# Minibinder design against ECF RNA polymerase sigma-E factor

The target is the ECF RNA polymerase sigma-E factor from Planctomycetia.

Target sequence: MLIPDAKLVEAARGGDLASFGLLYERHYRMAVGIARCRLNDPHLAEDAAQEAFAIACRTIHALRDPRRFAEWLGTICRRAASRLDADRPPHEPLDEAPEGADDPGLRTLRLQVREALQSLDETAREVVVLRHFSGLSYEEIGRALGLSAQSVHGHLQRARGKLARALDPHDPSGAGARS

Starting binder sequence: SERFAKTLPLIYLAVFALAIEPMNKEEGKKKAEEKAEVFREDLEIAGEFTEEEIDEYVEEFKEKQLELVEINDKSR

This is the structural model for those sequences.
Amino acid sequence: MLIPDAKLVEAARGGDLASFGLLYERHYRMAVGIARCRLNDPHLAEDAAQEAFAIACRTIHALRDPRRFAEWLGTICRRAASRLDADRPPHEPLDEAPEGADDPGLRTLRLQVREALQSLDETAREVVVLRHFSGLSYEEIGRALGLSAQSVHGHLQRARGKLARALDPHDPSGAGARS
Amino acid sequence: SERFAKTLPLIYLAVFALAIEPMNKEEGKKKAEEKAEVFREDLEIAGEFTEEEIDEYVEEFKEKQLELVEINDKSR
């Protein structure tokens, strides 16, 4: 049985850095996922997640309800990612993939996924990313976003429909009608 | 049910392709096992498939994931 977030938060408030370390390990995938919703660069998303944990550590006394650590961290992650996105150099031409090294089909797929994810509202995008990218359970997503597991399921089902249409080469009649 | 079984792996494979971008082949293979289990879970949650159908869909999904891992590794 896992130690509840609330107990780890209370211990961390008392200076127990090992307890904060457990919160870090438990919630790292969620933090990166939220950052990835806003940042295309996977390394920058990890930087945003690490910055969010640094802020959370310094400001853990500001969390009013220790049971809501995941949701609170998520808020910090969104702001850190937005800040890093705004501070990003205007252009990174060096990330023009090495010529002939990238598979054109894979590059196209990645662009399509990024565009499809951006077409979703923020909640739907986070649910999709946390489920499919970060691998969180519906309950874990619910804690991170302040939603019931049933609500997460509903958001996910609707968002999947939109994504399937956006990504399906045989789009007009709806997914799965063809063999 | 076949429609769901076709559209769900499309989403999972698309996100998988993005997720493994920074990974080497060995890391990508580990990630593929994790994502295959999430895919199986979602097929089970749907409640529309026999165990045999789920096994078949998951096996096909794994094969496509490994193709993406190889392509990604060669592109690094």
């Amino acid at each position: 049985m896992l130690i509840p977030d609330a107990k780890l938060v209370e211990a961390a408030r008392g200076g127990d850095l090992a307890s904060f370390g457990l919160l870090y390990e438990r919630h790292y995938r969620m933090a990166v996922g939220i950052a990835r919703c806003r940042l295309n660069d996977p390394h920058l998303a990890e930087d945003a997640a690490q910055e969010a944990f640094a802020i959370a550590c310094r400001t853990i006394h500001a969390l009013r309800d220790p049971r809501r650590f995941a949701e609170w961290l998520g808020t910090i992650c969104r702001r850190a990612a937005s800040r890093l996105d705004a501070d990003r150099p205007p252009h990174e031409p060096l990330d023009e993939a090495p010529e002939g090294a990238d598979d054109p089909g894979l590059r196209t797929l990645r662009l399509q996924v990024r565009e499809a994810l951006q077409s979703l509202d923020e909640t739907a995008r986070e649910v999709v990313v946390l489920r499919h990218f970060s691998g969180l359970s519906y309950e874990e997503i619910g804690r991170a976003l302040g939603l019931s597991a049933q609500s997460v399921h509903g958001h996910l089902q609707r968002a999947r429909g939109k994504l399937a249409r956006a990504l399906d080469p045989h789009d007009p009649s709806g997914a799965g009608a063809r063999s | 049910s076949e429609r769901f079984a076709k559209t769900l792996p499309l989403i999972y494979l698309a996100v998988f392709a993005l997720a493994i971008e920074p990974m080497n082949k060995e890391e990508g293979k580990k990630k593929a096992e994790e994502k295959a289990e999430v895919f199986r879970e979602d097929l089970e949650i749907a409640g529309e498939f026999t165990e045999e159908e789920i096994d078949e869909y998951v096996e096909e999904f794994k094969e496509k994931q490994l193709e993406l891992v190889e392509i990604n590794d060669k592109s690094r």

All structures and binding outcomes here are computed predictions rather than measurements.

## Trial 1: V15L/D55E

Compared with the starting binder, the V15L/D55E variant has far better predicted binding. In the binder's first helix, Val15 lies against target His132 and Phe133. The longer Leu15 keeps His132 and reaches Leu117 and Val128, plausibly filling a hydrophobic pocket more fully. Position 55, in the third helix, makes no lasting contact, so leucine is the likelier cause, though the swaps are not tested separately. Both enter the parent sequence, the best design so far.

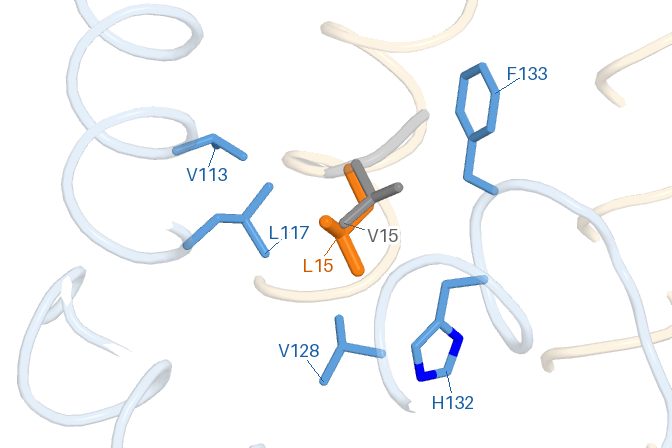
V15L, with the old side chain in gray, the new one in orange, and target residues including Leu117, Val128, His132 and Phe133 in blue. The close-ups each come from a single predicted structure, whose polar contacts are dashed; the text follows the consensus of the predictions, so the two can differ.

## Trial 2: L18M

Following L18M, the modelled complex is less stable. Leu18, in the binder's first helix, rests on target Arg110, Val113 and Arg114. Methionine gives up Arg110 and adds packing against Arg36, Leu117 and Phe133. That wider reach does not help, perhaps because a flexible chain fits less snugly than branched leucine. Leu18 stays.

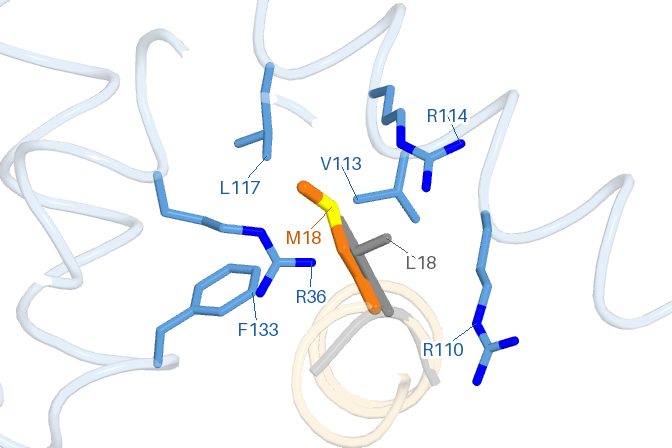
L18M beside target Arg36, Arg110, Val113, Arg114, Leu117 and Phe133.

## Trial 3: L18F

After L18F, the binder is predicted to hold the target far more loosely than the parent sequence does. The ring reaches target Leu117 and Phe133 but loses Arg110 and the backbone hydrogen bond to Arg36. Binder Leu15 also loses target Leu117, and binder Glu21 its salt bridge to Arg114. The ring appears to crowd its neighbors, and the swap is dropped.

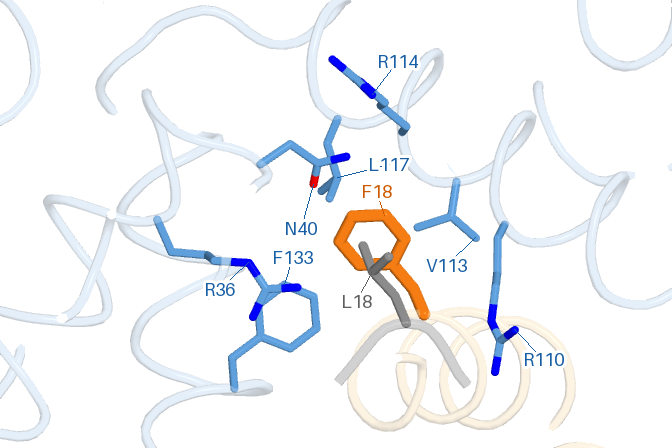
L18F among target Arg36, Arg110, Val113, Arg114, Leu117 and Phe133.

## Trial 4: T7Q/A14L

The T7Q/A14L variant is judged far worse than the parent sequence in predicted binding. In the binder's first helix, Thr7 only grazes target Ala164, while Ala14 sits against Leu109. The variant cannot be placed reliably on the target, so its contacts are unknown. Leucine may be too bulky here, but either swap could be responsible, and neither is kept.

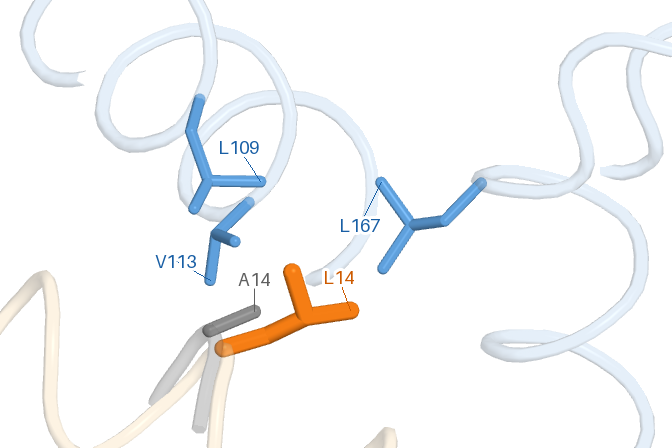
A14L near target Leu109, Val113 and Leu167.

## Trial 5: L15A

Following L15A, the computed complex is much less stable. Alanine still touches target His132 but cannot reach Leu117 or Val128. This single swap shows that the binder's Leu15 side chain matters, probably because it buries hydrophobic surface that a methyl group leaves uncovered. Leucine is retained.

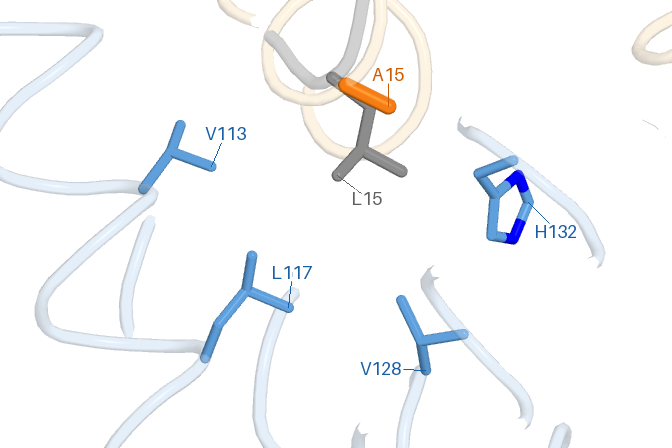
L15A facing target Val113, Leu117, Val128 and His132.

## Trial 6: L15I/A19M

After L15I/A19M, the binder is expected to grip the target more loosely than the parent sequence does. Like valine, binder Ile15 meets target His132 and Phe133 but misses Leu117 and Val128, suggesting that branching near the backbone limits its reach. One helical turn along, Met19 adds target Arg36 and Val129 to alanine's Phe133 contact, while binder Tyr12 loses its hydrogen bond to Arg160. The two effects cannot be separated, and both swaps are discarded.

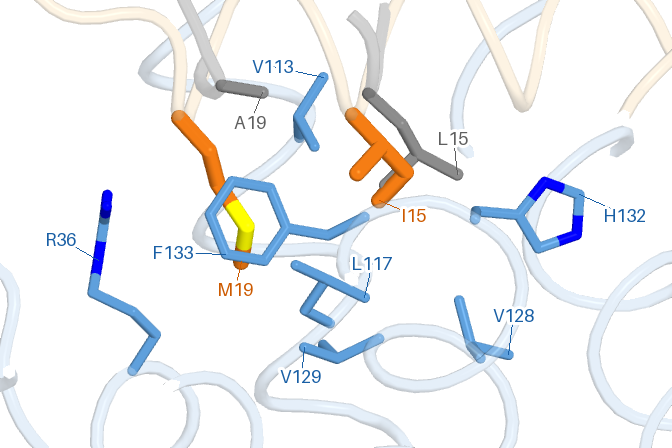
L15I/A19M with target Arg36, Leu117, Val128, Val129, His132 and Phe133.

## Trial 7: I20E

Set against the parent sequence, the I20E variant has far worse predicted binding. Ile20, in the binder's first helix, just brushes target Arg110, and glutamate makes only glancing contact with Arg36, Pro42 and Arg110. The binder shifts, and its Ile11, Leu18 and Ala19 lose target Leu163, Arg114 and Phe133, respectively. The nearby arginines offer no salt bridge in this model, and the lost packing probably explains the decline. Ile20 stays.

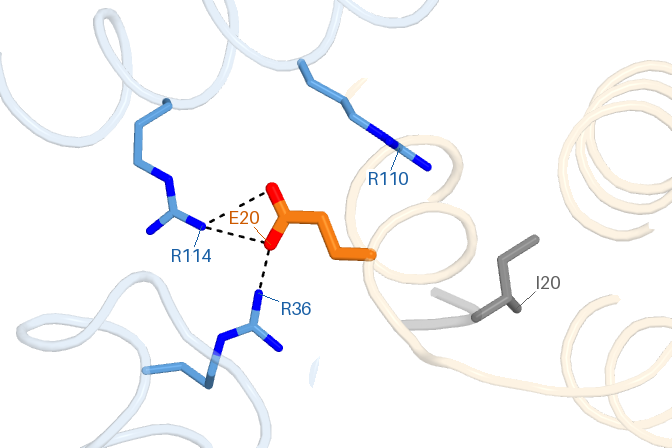
I20E near target Arg36, Arg110 and Arg114, with the old binder laid onto the new pose.

## Trial 8: A14I/K35Y

Following A14I/K35Y, the predicted complex is less stable. Binder Ile14 adds target Val113 and Leu167 to alanine's Leu109 contact. In the binder's second helix, Lys35 lies against target His132 and Phe133 and hydrogen-bonds to the Phe133 backbone. Tyrosine bonds to the backbone of both but packs only against His132. Binder Ile11 loses target Arg160, possibly through crowding at position 14, though neither swap is isolated. Neither is carried forward.

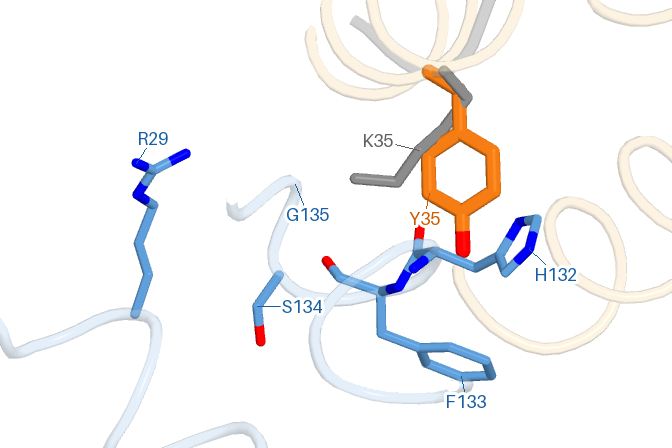
K35Y beside target His132, Phe133, Ser134 and Gly135.

## Trial 9: L18Y/E34R

After L18Y/E34R, the binder's modelled hold on the target is far looser than that of the parent sequence. Like phenylalanine, binder Tyr18 reaches target Leu117 and Phe133, while the bond to Arg36, the binder's Leu15 contact with Leu117 and its Glu21 salt bridge all disappear. In the second helix, binder Glu34 pairs with target Arg29, and arginine replaces that attraction with like charges. Both swaps plausibly hurt, and both are dropped.

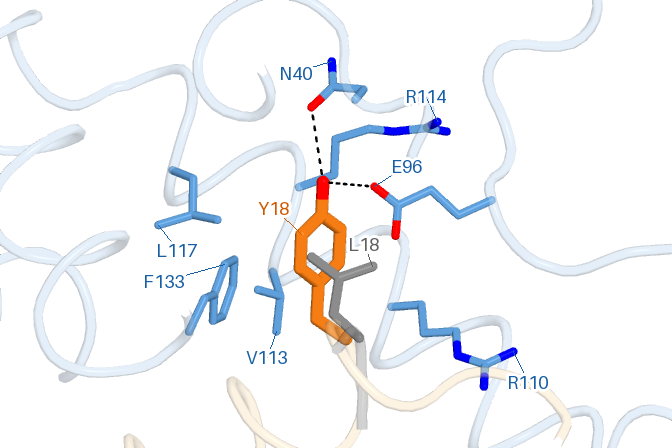
L18Y among target Arg110, Val113, Arg114, Leu117 and Phe133.

## Trial 10: L15E/S75K

The L15E/S75K variant falls far below the parent sequence in predicted binding, and no dependable bound arrangement emerges. Glutamate puts a charge where binder Leu15 meets target Leu117, Val128 and His132, and burying it is likely costly. Ser75, near the end of the binder's third helix, only skims target Asp102, though a role for lysine cannot be excluded. Neither swap is kept.

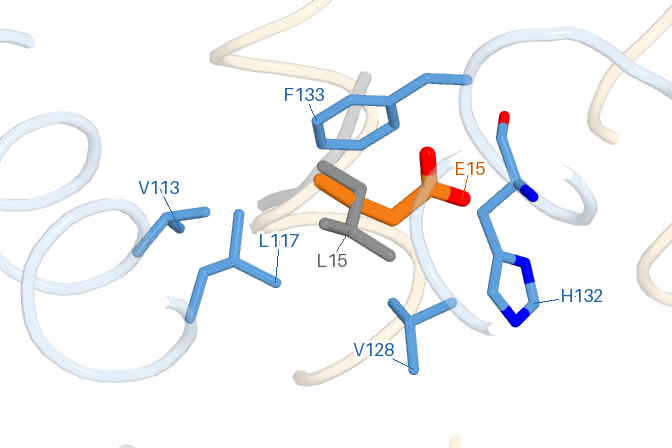
L15E facing target Leu117, Val128, His132 and Phe133.

## Trial 11: A14H

Following A14H, the modelled complex is far less stable. Binder His14 touches target Val113 and Leu167 as well as Leu109, but binder Leu18 loses Arg110. A polar ring seems poorly suited to these aliphatic neighbors. Since the leucine and isoleucine variants also fare worse, albeit with second swaps, space may be limited too. Ala14 stays.

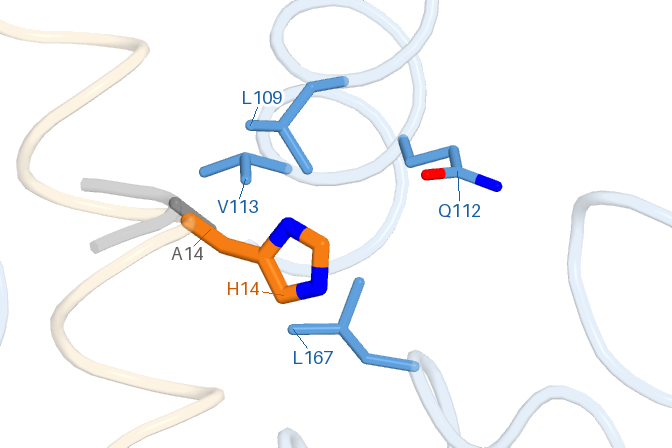
A14H beside target Leu109, Gln112, Val113 and Leu167.

## Trial 12: P9I/K64E

After P9I/K64E, the binder is predicted to hold the target more tightly than the parent sequence does. Neither position touches the target consistently, before or after, so contacts do not explain the gain. Removing proline may steady the binder's first helix, and glutamate in the third may suit the arginine-rich target surface, but both ideas are untested. The two swaps join the parent sequence.

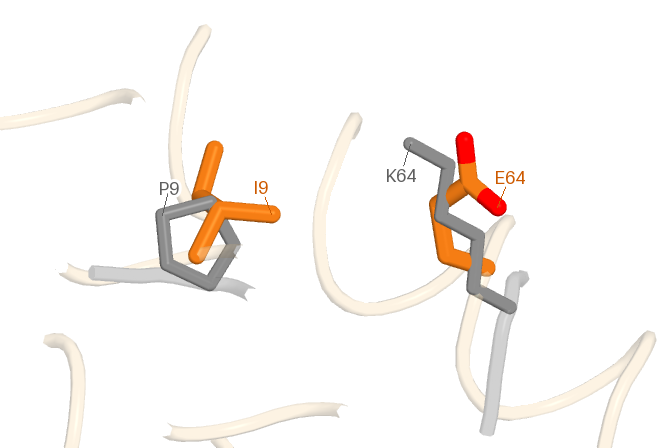
P9I/K64E, with no target residue close enough to be drawn.

## Trial 13: Y12F/N24S

Relative to the updated parent sequence, the Y12F/N24S variant has far worse computed binding. Tyr12, in the binder's first helix, lies against target His132 and hydrogen-bonds to Arg160. Phenylalanine keeps the packing but, lacking the hydroxyl, loses the bond. Binder Leu15 and Leu18 also lose target Val128 and Phe133, respectively. Loop position 24 stays off the interface, making the hydroxyl the likelier, though unproven, cause. Both swaps are dropped.

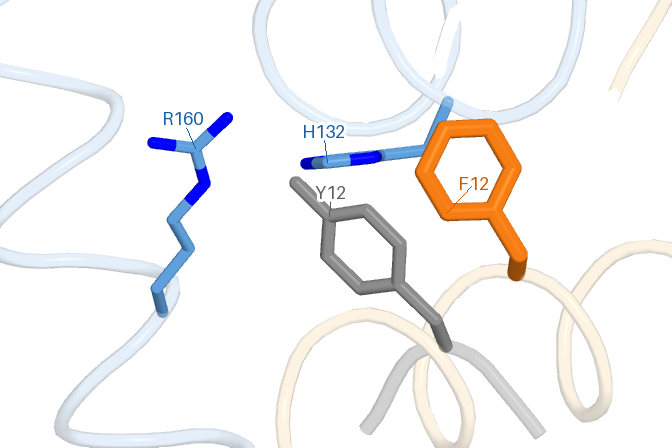
Y12F next to target His132 and Arg160.

## Trial 14: A46S

Following A46S, the predicted complex is about equally stable. Neither alanine nor serine at this spot in the binder's second helix makes a lasting target contact, which fits the neutral result. The parent sequence keeps Ala46.

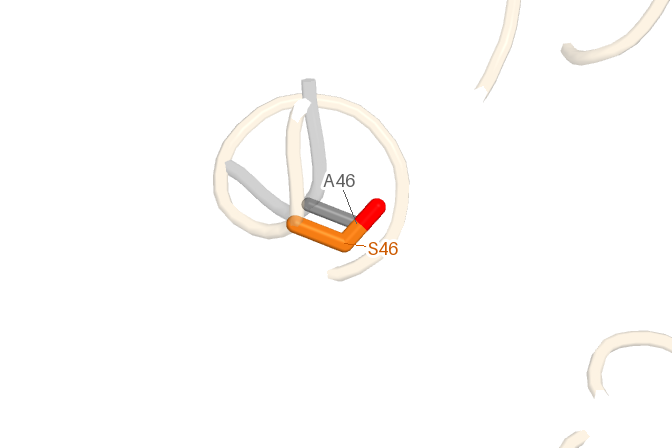
A46S, with no target residue near enough to be shown.

## Trial 15: L18F/I20K

After L18F/I20K, the binder is expected to hold the target far more loosely than the parent sequence does, and its placement is uncertain. Binder Leu18 nestles among target Arg110, Val113, Arg114 and Phe133, and phenylalanine alone already fares badly there. Lys20 may add repulsion near target Arg110, but its share is unknown. Neither swap is retained.

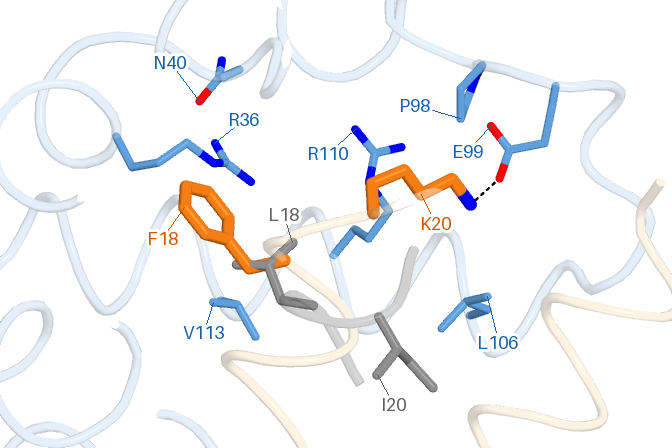
L18F/I20K with target residues including Arg36, Leu106, Arg110 and Val113.

## Trial 16: K35L

The K35L variant is judged far better than the parent sequence in predicted binding. In this parent, binder Lys35 hydrogen-bonds to the backbone of target His132, and leucine trades that bond for packing on the same residue. Binder Tyr12 gains packing against target Arg160, and the backbones of binder Leu18 and Ala19 gain hydrogen bonds to Arg36. A compact nonpolar side chain may let both helices settle without burying a charge. The swap is carried forward.

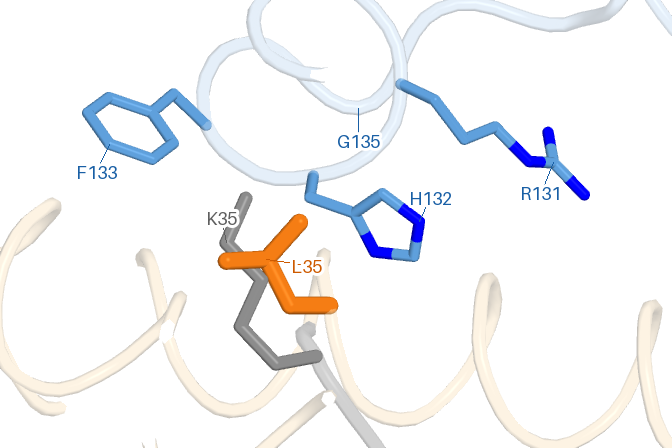
K35L beside target Arg131, His132, Phe133 and Gly135.

## Trial 17: R3K

Following R3K, the modelled complex is about as stable as before. The swap conserves positive charge near the start of the binder's first helix, where neither residue engages the target consistently in this parent sequence. Arg3 stays.

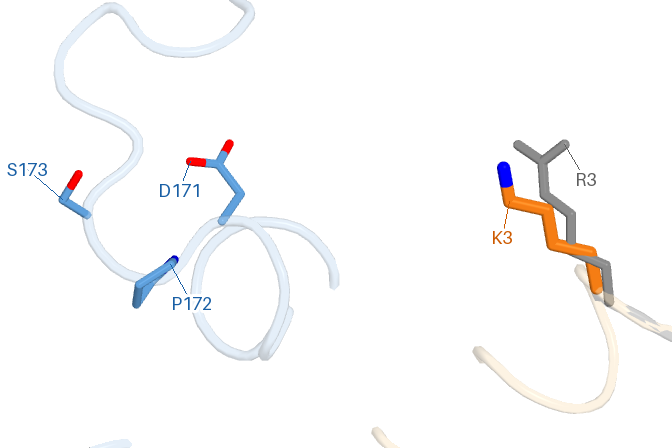
R3K near target Asp171, Pro172 and Ser173.

## Final design and what the target favors

The best design comes from trial 16 and carries P9I/V15L/K35L/D55E/K64E. Its predicted binding is far better than the starting binder's, and its interface is modelled with confidence.

Final sequence: SERFAKTLILIYLALFALAIEPMNKEEGKKKAEELAEVFREDLEIAGEFTEEEIEEYVEEFKEEQLELVEINDKSR

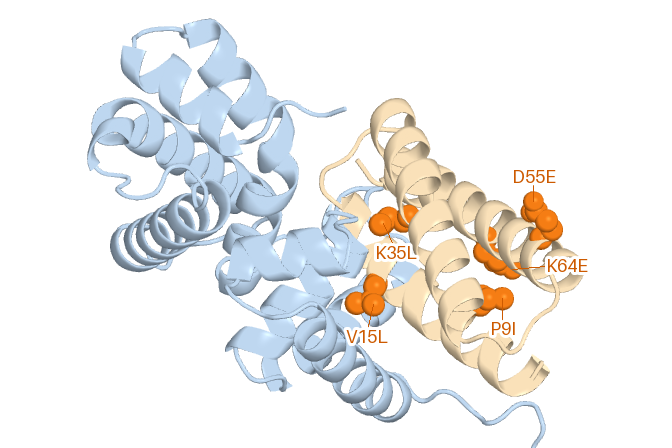
The whole final complex, with the target in pale blue, the binder in pale orange and side chains that differ from the start as orange spheres.

The predictions favor a closely fitted nonpolar face on the binder's first helix. Leucine suits position 15, against target Val128, His132, Phe133 and Leu163, and position 18, against Arg110, Val113, Arg114 and Phe133. Position 14 does best as alanine beside target Leu109. On the second helix, position 35 prefers leucine to lysine against target His132.

Polar partners surround this core. Binder Tyr12 hydrogen-bonds to target Arg160, while binder Glu21 pairs with Arg114, Glu34 with Arg29, Glu41 with Arg131, and Asp42 with Arg131 and Arg160. These contacts suggest keeping the tyrosine and the acidic residues, though none is tested alone.

The models disfavor rings at binder positions 14 and 18, methionine at 18, a small or probably a charged residue at 15, and glutamate at 20. Touching more target residues is not enough, since larger side chains often gain contacts while their neighbors lose them.